User: A lone tryptophan sits in a loop at this site on Treponema 4-carboxymuconolactone decarboxylase. What makes an antibody Fv suit the surface around it?

Target: MRKVTDGRDYLGAYAPKFAEINDDILFGKVWAETEKLGAKERSMITIAALIGSGITDANLKGHLQMGKENGITKDEFVEIVTQLAFYTGWPKAWSVFAVGQEVWPEEAKPKYHSDNK

Starting Fv: VH: QVQLVQSGAEVKKPGASVKVSCKASGYTSTVSFDSWVRQAPGQGIEWMGWINSKYGTTNYAQKVQGRVTMTTDRSTSTAYMDLRSLRSDDTAVYYCARSFVEPYFPFFFYNDLAVWGQGTTVTVSS VL: DVVMTQSPLSLPVTLGQPASISCRSSQSLFDEFFFTRLNWFQQRPGQSPRRLIYKISERASGVPDRFSGSGSGTDFTLKISRVEAEDVGFYYCMQTYESPYTFGGGTKVEIK

The predicted pose of the binder on its target:
């Protein structure tokens, strides 16, 4: 596993204890333990918590991007938000889809090109 | 759009030092990581290190560790790279390159070298 | 250190035809927490490098859609779907997965 230093690299001079906990504990111990709960499932839980808290900014986008890297598909993302809409609010779901379309863009309608392959 | 403008070419003798500057213009208020890389004549690109423009944290490549100091001056939006004990194999074009950081959770600070300076030729000859 | 190996070293291409550049890392760049930190740069003759692609496949602002990146793990590819005269120059992959950050040796794209 890569040792996470991202917190230290950005915030270590300003908030050294927070950066250490972010890198060594949050990622190094909580996220790193994948035998009981995998990274994909941890991403789903984190995304759901952010949506439920009403966080729809770059922090949500960042965790959606991480979730995609951990194997969350566009279809799964749509189902996650649809499920959560009934428990966190329909208008929040609309806001979340706006952010999610930056991570999983809508597919263009198919066009046929005679010579662009 | 941010532009990076570097100081002019330098001719140095072995054992001397060089300090290259890199000034941002068209600047936004975002935090950045400023990398320094170099390219010897007819060669590929070698990363030398980066500095966090806000907090001054540095990370130097081992090959230049001990000979390089990177600093920033936020009041003038200028980064500096000071290379000491110059050798002939330090002859290269030196580039600064900026990677921008979102102020939210660190998932967005990638040292992707989004914007590059025009380069500064440093010639070390006896 | 992570060694980045590019192929080919030189790539003569006919205008309007595709070009494909390979980049291989000496270890997996897979990052289970963050995006894969694999980038591509273009250096036109006499110019400084510019970023083309970051996060394997994300095009930088102002980069034409004829450029695309793909890959995972240790194997990455930059494709130009239709080479134009302005695409002449050197192309470099770069990893920022771990320090020291390292570039591939470069691929020279030139028109036949």
């Amino acid at each position: 596993m890569r040792k996470v230093t991202d917190g230290r690299d950005y915030l270590g001079a300003y908030a050294p204890k927070f950066a250490e906990i972010n890198d060594d504990i949050l990622f190094g111990k909580v996220w790193a333990e994948t035998e009981k709960l995998g990274a994909k499932e941890r991403s789903m839980i984190t995304i759901a918590a952010l949506i439920g808290s009403g966080i729809t900014d770059a922090n949500l986008k960042g965790h959606l991007q991480m979730g995609k890297e951990n194997g969350i598909t566009k279809d799964e993302f749509v189902e996650i938000v649809t499920q959560l809409a009934f428990y966190t609010g329909w208008p929040k779901a609309w806001s979340v889809f706006a952010v999610g379309q930056e991570v999983w863009p809508e597919e263009a309608k198919p066009k046929y090109h005679s010579d662009n392959k | 759009q941010v532009q990076l403008v570097q100081s002019g070419a330098e001719v140095k003798k072995p054992g001397a030092s060089v300090k290259v500057s890199c000034k941002a213009s068209g600047y936004t208020s975002t935090v950045s990581f400023d990398s320094w890389v170099r390219q010897a004549p007819g060669q590929g690109i070698e990363w030398m290190g980066w500095i966090n423009s806000k907090y001054g944290t540095t990370n130097y490549a081992q090959k230049v560790q001990g000979r390089v100091t990177m600093t920033t001056d936020r009041s003038t939006s200028t980064a500096y790279m000071d290379l000491r004990s110059l050798r002939s194999d330090d002859t290269a074009v030196y580039y600064c390159a900026r990677s921008f950081v979102e102020p939210y959770f660190p998932f967005f600070f990638y040292n992707d070298l989004a914007v590059w300076g025009q380069g500064t030729t440093v010639t070390v000859s006896s | 250190d992570v060694v980045m190996t590019q192929s080919p070293l030189s790539l003569p291409v006919t205008l309007g035809q595709p070009a494909s550049i390979s980049c291989r890392s000496s270890q997996s760049l897979f990052d289970e927490f963050f995006f894969t930190r694999l980038n591509w740069f273009q250096q036109r003759p006499g110019q400084s490098p510019r970023r083309l692609i970051y996060k394997i496949s994300e095009r930088a602002s102002g980069v034409p859609d004829r450029f695309s990146g793909s890959g995972s793990g240790t194997d990455f590819t930059l494709k130009i779907s239709r080479v134009e005269a302005e695409d002449v120059g050197f192309y470099y992959c770069m990893q920022t997965y771990e320090s020291p950050y390292t570039f591939g040796g470069g691929t020279k794209v030139e028109i036949k």

Advisor: Every structure here, and every verdict on binding, is computed rather than measured. Binder residues are marked HC for heavy chain or LC for light chain, and unmarked residues are the target's. Numbering runs sequentially along each chain. Each round is compared with the incumbent, the best design so far.

User: Does swapping HC threonine 57 to asparagine and LC phenylalanine 35 to alanine give better affinity than the start?

Advisor: Yes, better predicted affinity, so both carry forward. In CDR-H2, HC Thr57 only grazes Asp9 and Ala13, whereas asparagine hydrogen-bonds to the Asp9 backbone and rests against Ala13. In CDR-L1, alanine gives up the ring's packing on Gln65 and Glu69. The new bond may help, but neither swap is tested alone.

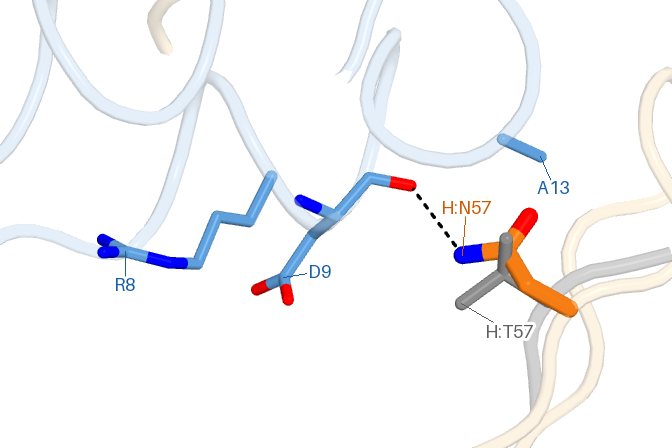
HC threonine 57 to asparagine, with the old side chain gray, the new one orange, and target Arg8, Asp9 and Ala13 blue. In every panel, a dashed line is a polar contact in that particular model; a bond that most other predictions lack is treated as absent in the text.

User: What does LC phenylalanine 33 to valine do to the strength of the complex?

Advisor: It is predicted to strengthen it, and valine is kept. The ring lies against Trp31, Ala39 and Met66. Valine retains Trp31, adds Met1 and bonds through its backbone to Asn70. A smaller side chain may let CDR-L1 settle more comfortably.

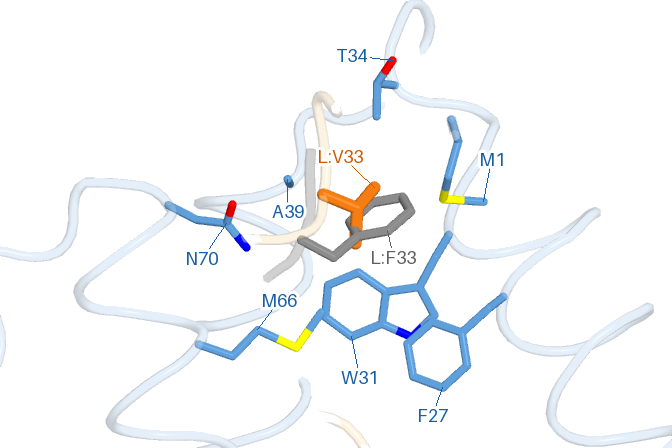
LC phenylalanine 33 to valine, near target Met1, Trp31, Met66 and Asn70.

User: Where does HC phenylalanine 33 to lysine, plus HC asparagine 57 to phenylalanine, land relative to the incumbent?

Advisor: Below it, in the prediction. In CDR-H1, lysine trades packing on Asp9 and Tyr10 for a salt bridge to Asp9. HC Phe57 meets Gly12 and Ala13, but its ring cannot replace the hydrogen bond to the Asp9 backbone. Either loss could be responsible.

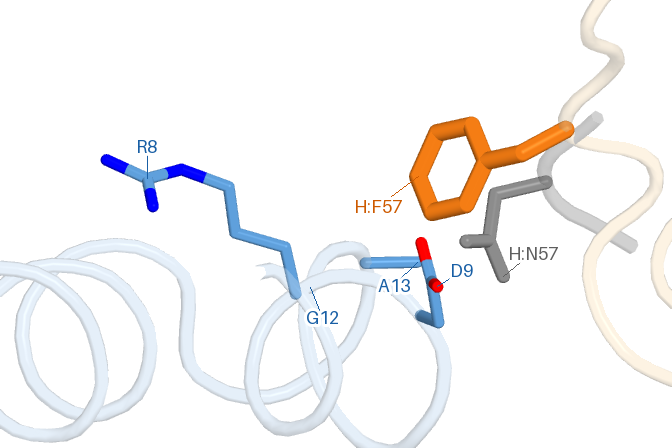
HC asparagine 57 to phenylalanine, near target Asp9, Gly12 and Ala13.

User: Quick sanity check on HC phenylalanine 33 to glycine: gain, loss, or wash?

Advisor: A predicted loss. The ring covers Asp9 and Tyr10, while glycine makes no lasting contact. This suggests the ring's packing is useful, though glycine may also loosen the loop.

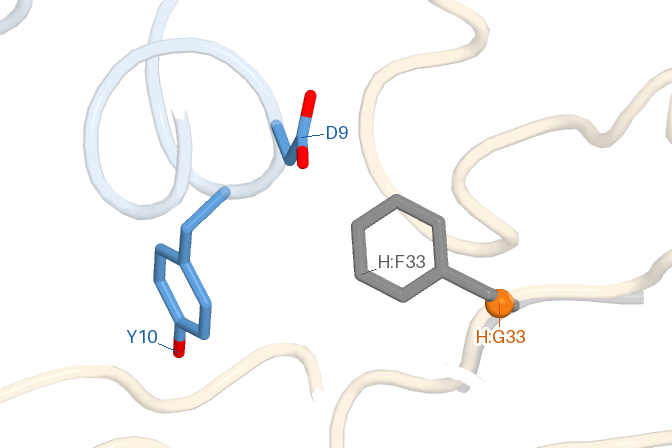
HC phenylalanine 33 to glycine, beside target Asp9 and Tyr10.

User: What happens to binding if we go with LC phenylalanine 34 to proline?

Advisor: Predicted binding gets much weaker. Phenylalanine nestles among Met1, Arg2, Val4, Phe27 and Met66, while proline reaches only Trp31 and Met66. It probably underfills this largely hydrophobic patch, and its constrained backbone may distort CDR-L1.

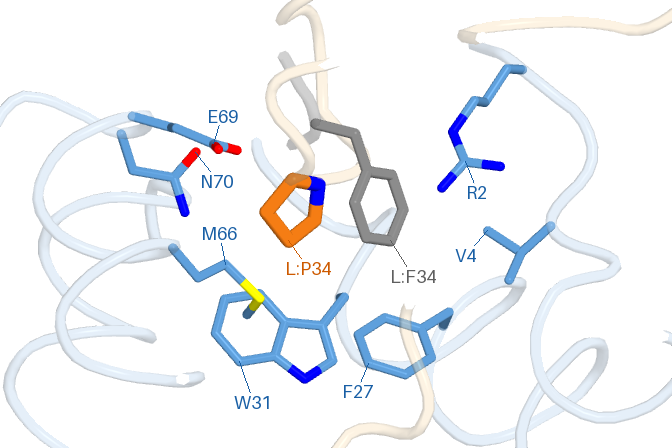
LC phenylalanine 34 to proline, near target Val4, Phe27, Trp31 and Met66.

User: True or false: HC asparagine 52 to threonine, with HC phenylalanine 105 to isoleucine, would outperform the incumbent.

Advisor: False, it is expected to underperform. HC Asn52 in CDR-H2 hydrogen-bonds to the Asp9 and Tyr10 backbones, while threonine just brushes Asp9. HC Phe105 in CDR-H3 lies along Asn59, Gly62 and His63, while isoleucine only skims Asn59. Both replacements may lack reach, but their effects cannot be separated.

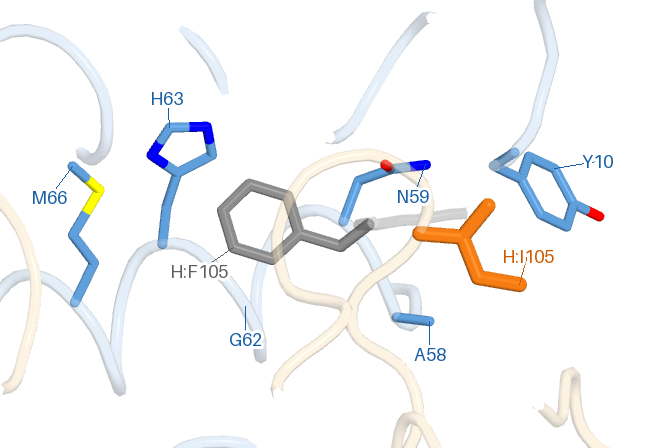
HC phenylalanine 105 to isoleucine, near target Asn59, Gly62 and His63.

User: Does HC proline 103 to aspartate give better affinity than the incumbent has?

Advisor: No, computed affinity is about equal, so proline stays. Its backbone hydrogen bond to Tyr10 gives way to a glancing contact, suggesting that this CDR-H3 bond contributes little.

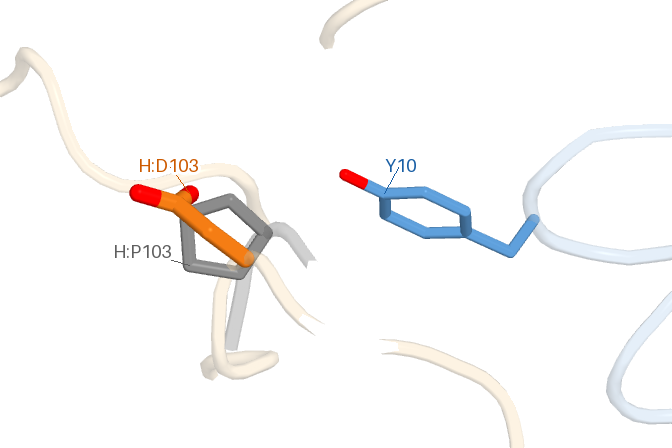
HC proline 103 to aspartate, beside target Tyr10.

User: What do HC tyrosine 110 to methionine and LC valine 33 to arginine do to the complex?

Advisor: They strengthen it in the model, and both carry forward. Arginine keeps valine's contacts with Met1 and Trp31, and exchanges the Asn70 bond for bonds to the Arg2 and Phe27 backbones. Its long stem and hydrogen-donating tip suit that mixed surface. In CDR-H3, HC Tyr110 grazes Glu69, and methionine has no stable contact. The whole binder also shifts on the target, so the credit belongs to the pair.

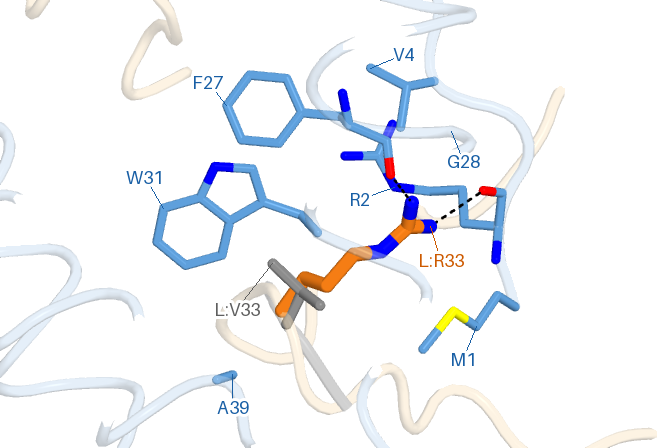
LC valine 33 to arginine, near target Met1, Arg2, Phe27 and Trp31.

User: Where does HC methionine 110 to serine land relative to the incumbent?

Advisor: Above it, by prediction, making it the new incumbent. Neither residue holds on to the target, so direct contacts don't explain the gain. CDR-H3 may rearrange: HC Phe107 gains Asp6 and Asn22, and HC Phe109 gains Asp6, although contacts with Leu26, Asn59 and His63 are lost.

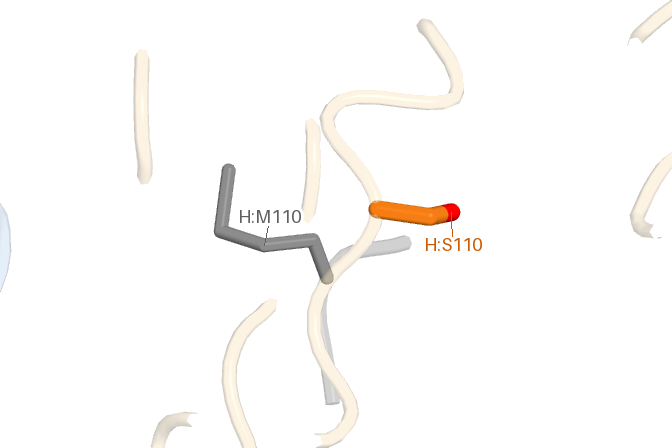
HC methionine 110 to serine, with no target residue close enough to draw.

User: Quick check on LC tyrosine 97 to leucine: gain, loss, or wash?

Advisor: A large predicted loss. Both side chains lean on Arg2 from CDR-L3, but only tyrosine hydrogen-bonds to its backbone. LC Asp31 loses its own bond there too, so tyrosine's hydroxyl may support a wider polar network.

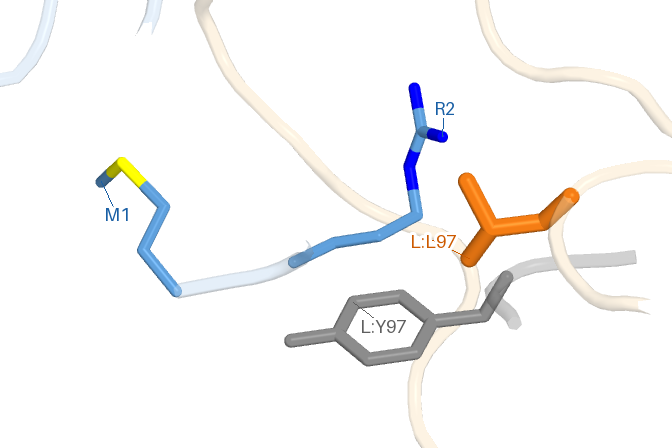
LC tyrosine 97 to leucine, beside target Met1 and Arg2.

User: What happens to binding with HC proline 103 to phenylalanine?

Advisor: Modelled binding gets far weaker. Proline now only brushes Tyr10 and Ala58, and phenylalanine does little more at Ala58 and Asn59, so these contacts leave the drop unexplained. Since aspartate is tolerated in an earlier round, bulk seems a likelier problem than losing proline's rigidity.

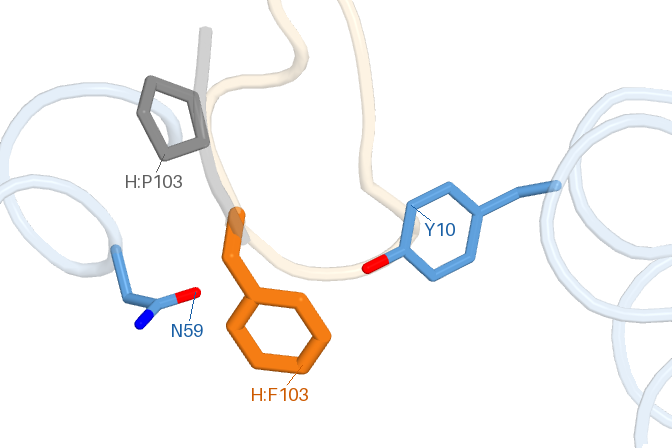
HC proline 103 to phenylalanine, near target Tyr10 and Asn59.

User: True or false: HC phenylalanine 107 to leucine, with LC arginine 33 to phenylalanine, would outperform the incumbent.

Advisor: False, it is predicted to underperform badly. HC Phe107 sits against Asp6, Gly7, Asn22 and Phe27, whereas leucine meets Asp6 and Tyr10. LC Phe33 finds hydrophobic partners in Val4, Phe27, Trp31 and Met66, but forfeits arginine's bonds to the target backbone. Either swap, or both, could cause the drop.

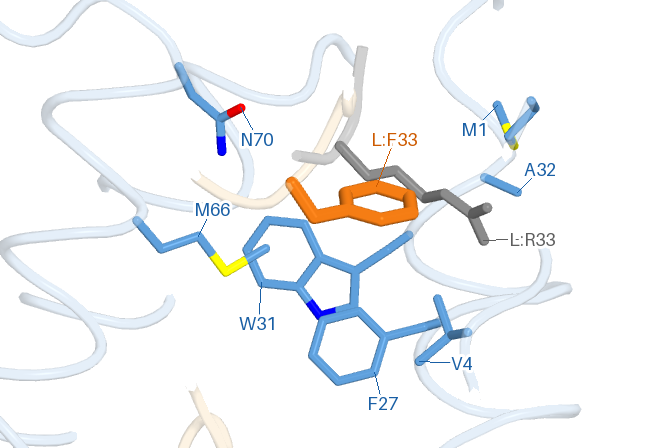
LC arginine 33 to phenylalanine, near target Val4, Phe27, Trp31 and Met66.

User: Do LC aspartate 31 to glutamate and LC glutamate 32 to serine give better affinity?

Advisor: No, far poorer predicted affinity. LC Asp31 touches Met1 and bonds to the Arg2 backbone, while the longer glutamate hardly engages either. LC Ser32 bonds through its backbone to Asn70, but gives up packing on Thr34 and Ala39 and a bond to the Ala39 backbone. LC Phe34 also loses much of its packing. Side-chain length may matter at either swapped position.

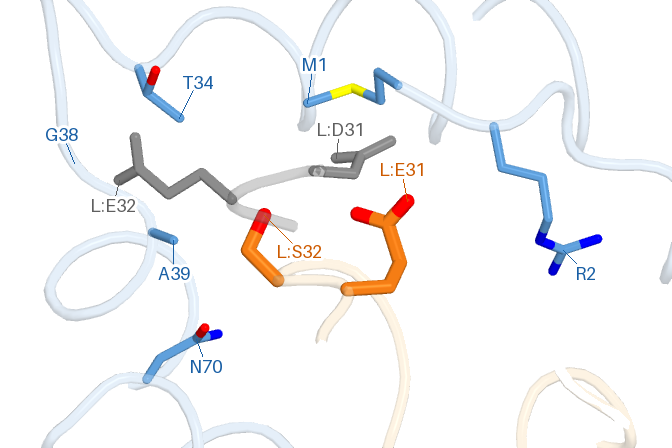
LC aspartate 31 to glutamate and LC glutamate 32 to serine, near target Met1, Arg2, Ala39 and Asn70.

User: What does LC phenylalanine 34 to tyrosine do to the strength of the complex?

Advisor: It is predicted to weaken it sharply. Tyrosine keeps Arg2 and Val4 but loses Phe27 and Met66, and LC Asp31 lets go of Met1 and the Arg2 backbone. The added hydroxyl probably fits poorly here. Together with the proline result, this points to a need for a plain nonpolar ring.

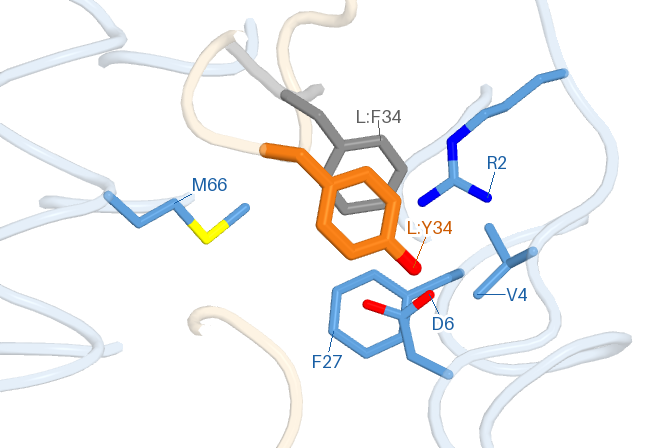
LC phenylalanine 34 to tyrosine, near target Arg2, Val4, Phe27 and Met66.

User: Which design comes out best overall?

Advisor: The one carrying HC threonine 57 to asparagine, HC tyrosine 110 to serine, LC phenylalanine 33 to arginine and LC phenylalanine 35 to alanine. It is predicted to bind far better than the start, and its interface is modelled with confidence.

Final Fv: VH: QVQLVQSGAEVKKPGASVKVSCKASGYTSTVSFDSWVRQAPGQGIEWMGWINSKYGNTNYAQKVQGRVTMTTDRSTSTAYMDLRSLRSDDTAVYYCARSFVEPYFPFFFSNDLAVWGQGTTVTVSS VL: DVVMTQSPLSLPVTLGQPASISCRSSQSLFDERFATRLNWFQQRPGQSPRRLIYKISERASGVPDRFSGSGSGTDFTLKISRVEAEDVGFYYCMQTYESPYTFGGGTKVEIK

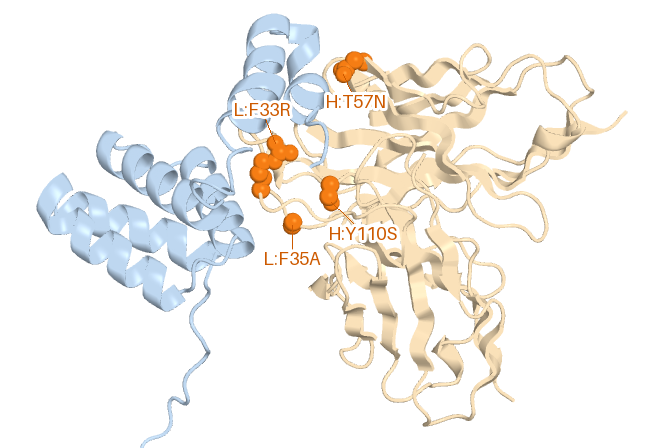
The final complex, with the target pale blue, the binder pale orange, and side chains that differ from the start as orange spheres.

User: So what does this target want from a binder?

Advisor: The predictions favor well-fitted rings surrounded by hydrogen bonds to the target's backbone. Single swaps give the clearest support to LC Phe34 against Val4, Phe27 and Met66, LC Tyr97 at Arg2, and HC Phe33 beside Asp9. They also favor small, polar serine over methionine at HC 110, despite its lack of direct contact.

Paired swaps point, less certainly, to rings at HC 105 and HC 107, asparagines at HC 52 and HC 57 for the backbone around Asp9, and LC Asp31, LC Glu32 and LC Arg33 for the backbone at Arg2, Ala39 and Phe27.

The predictions argue against proline or tyrosine at LC 34, leucine at LC 97, removing the ring at HC 33, and adding one at HC 103.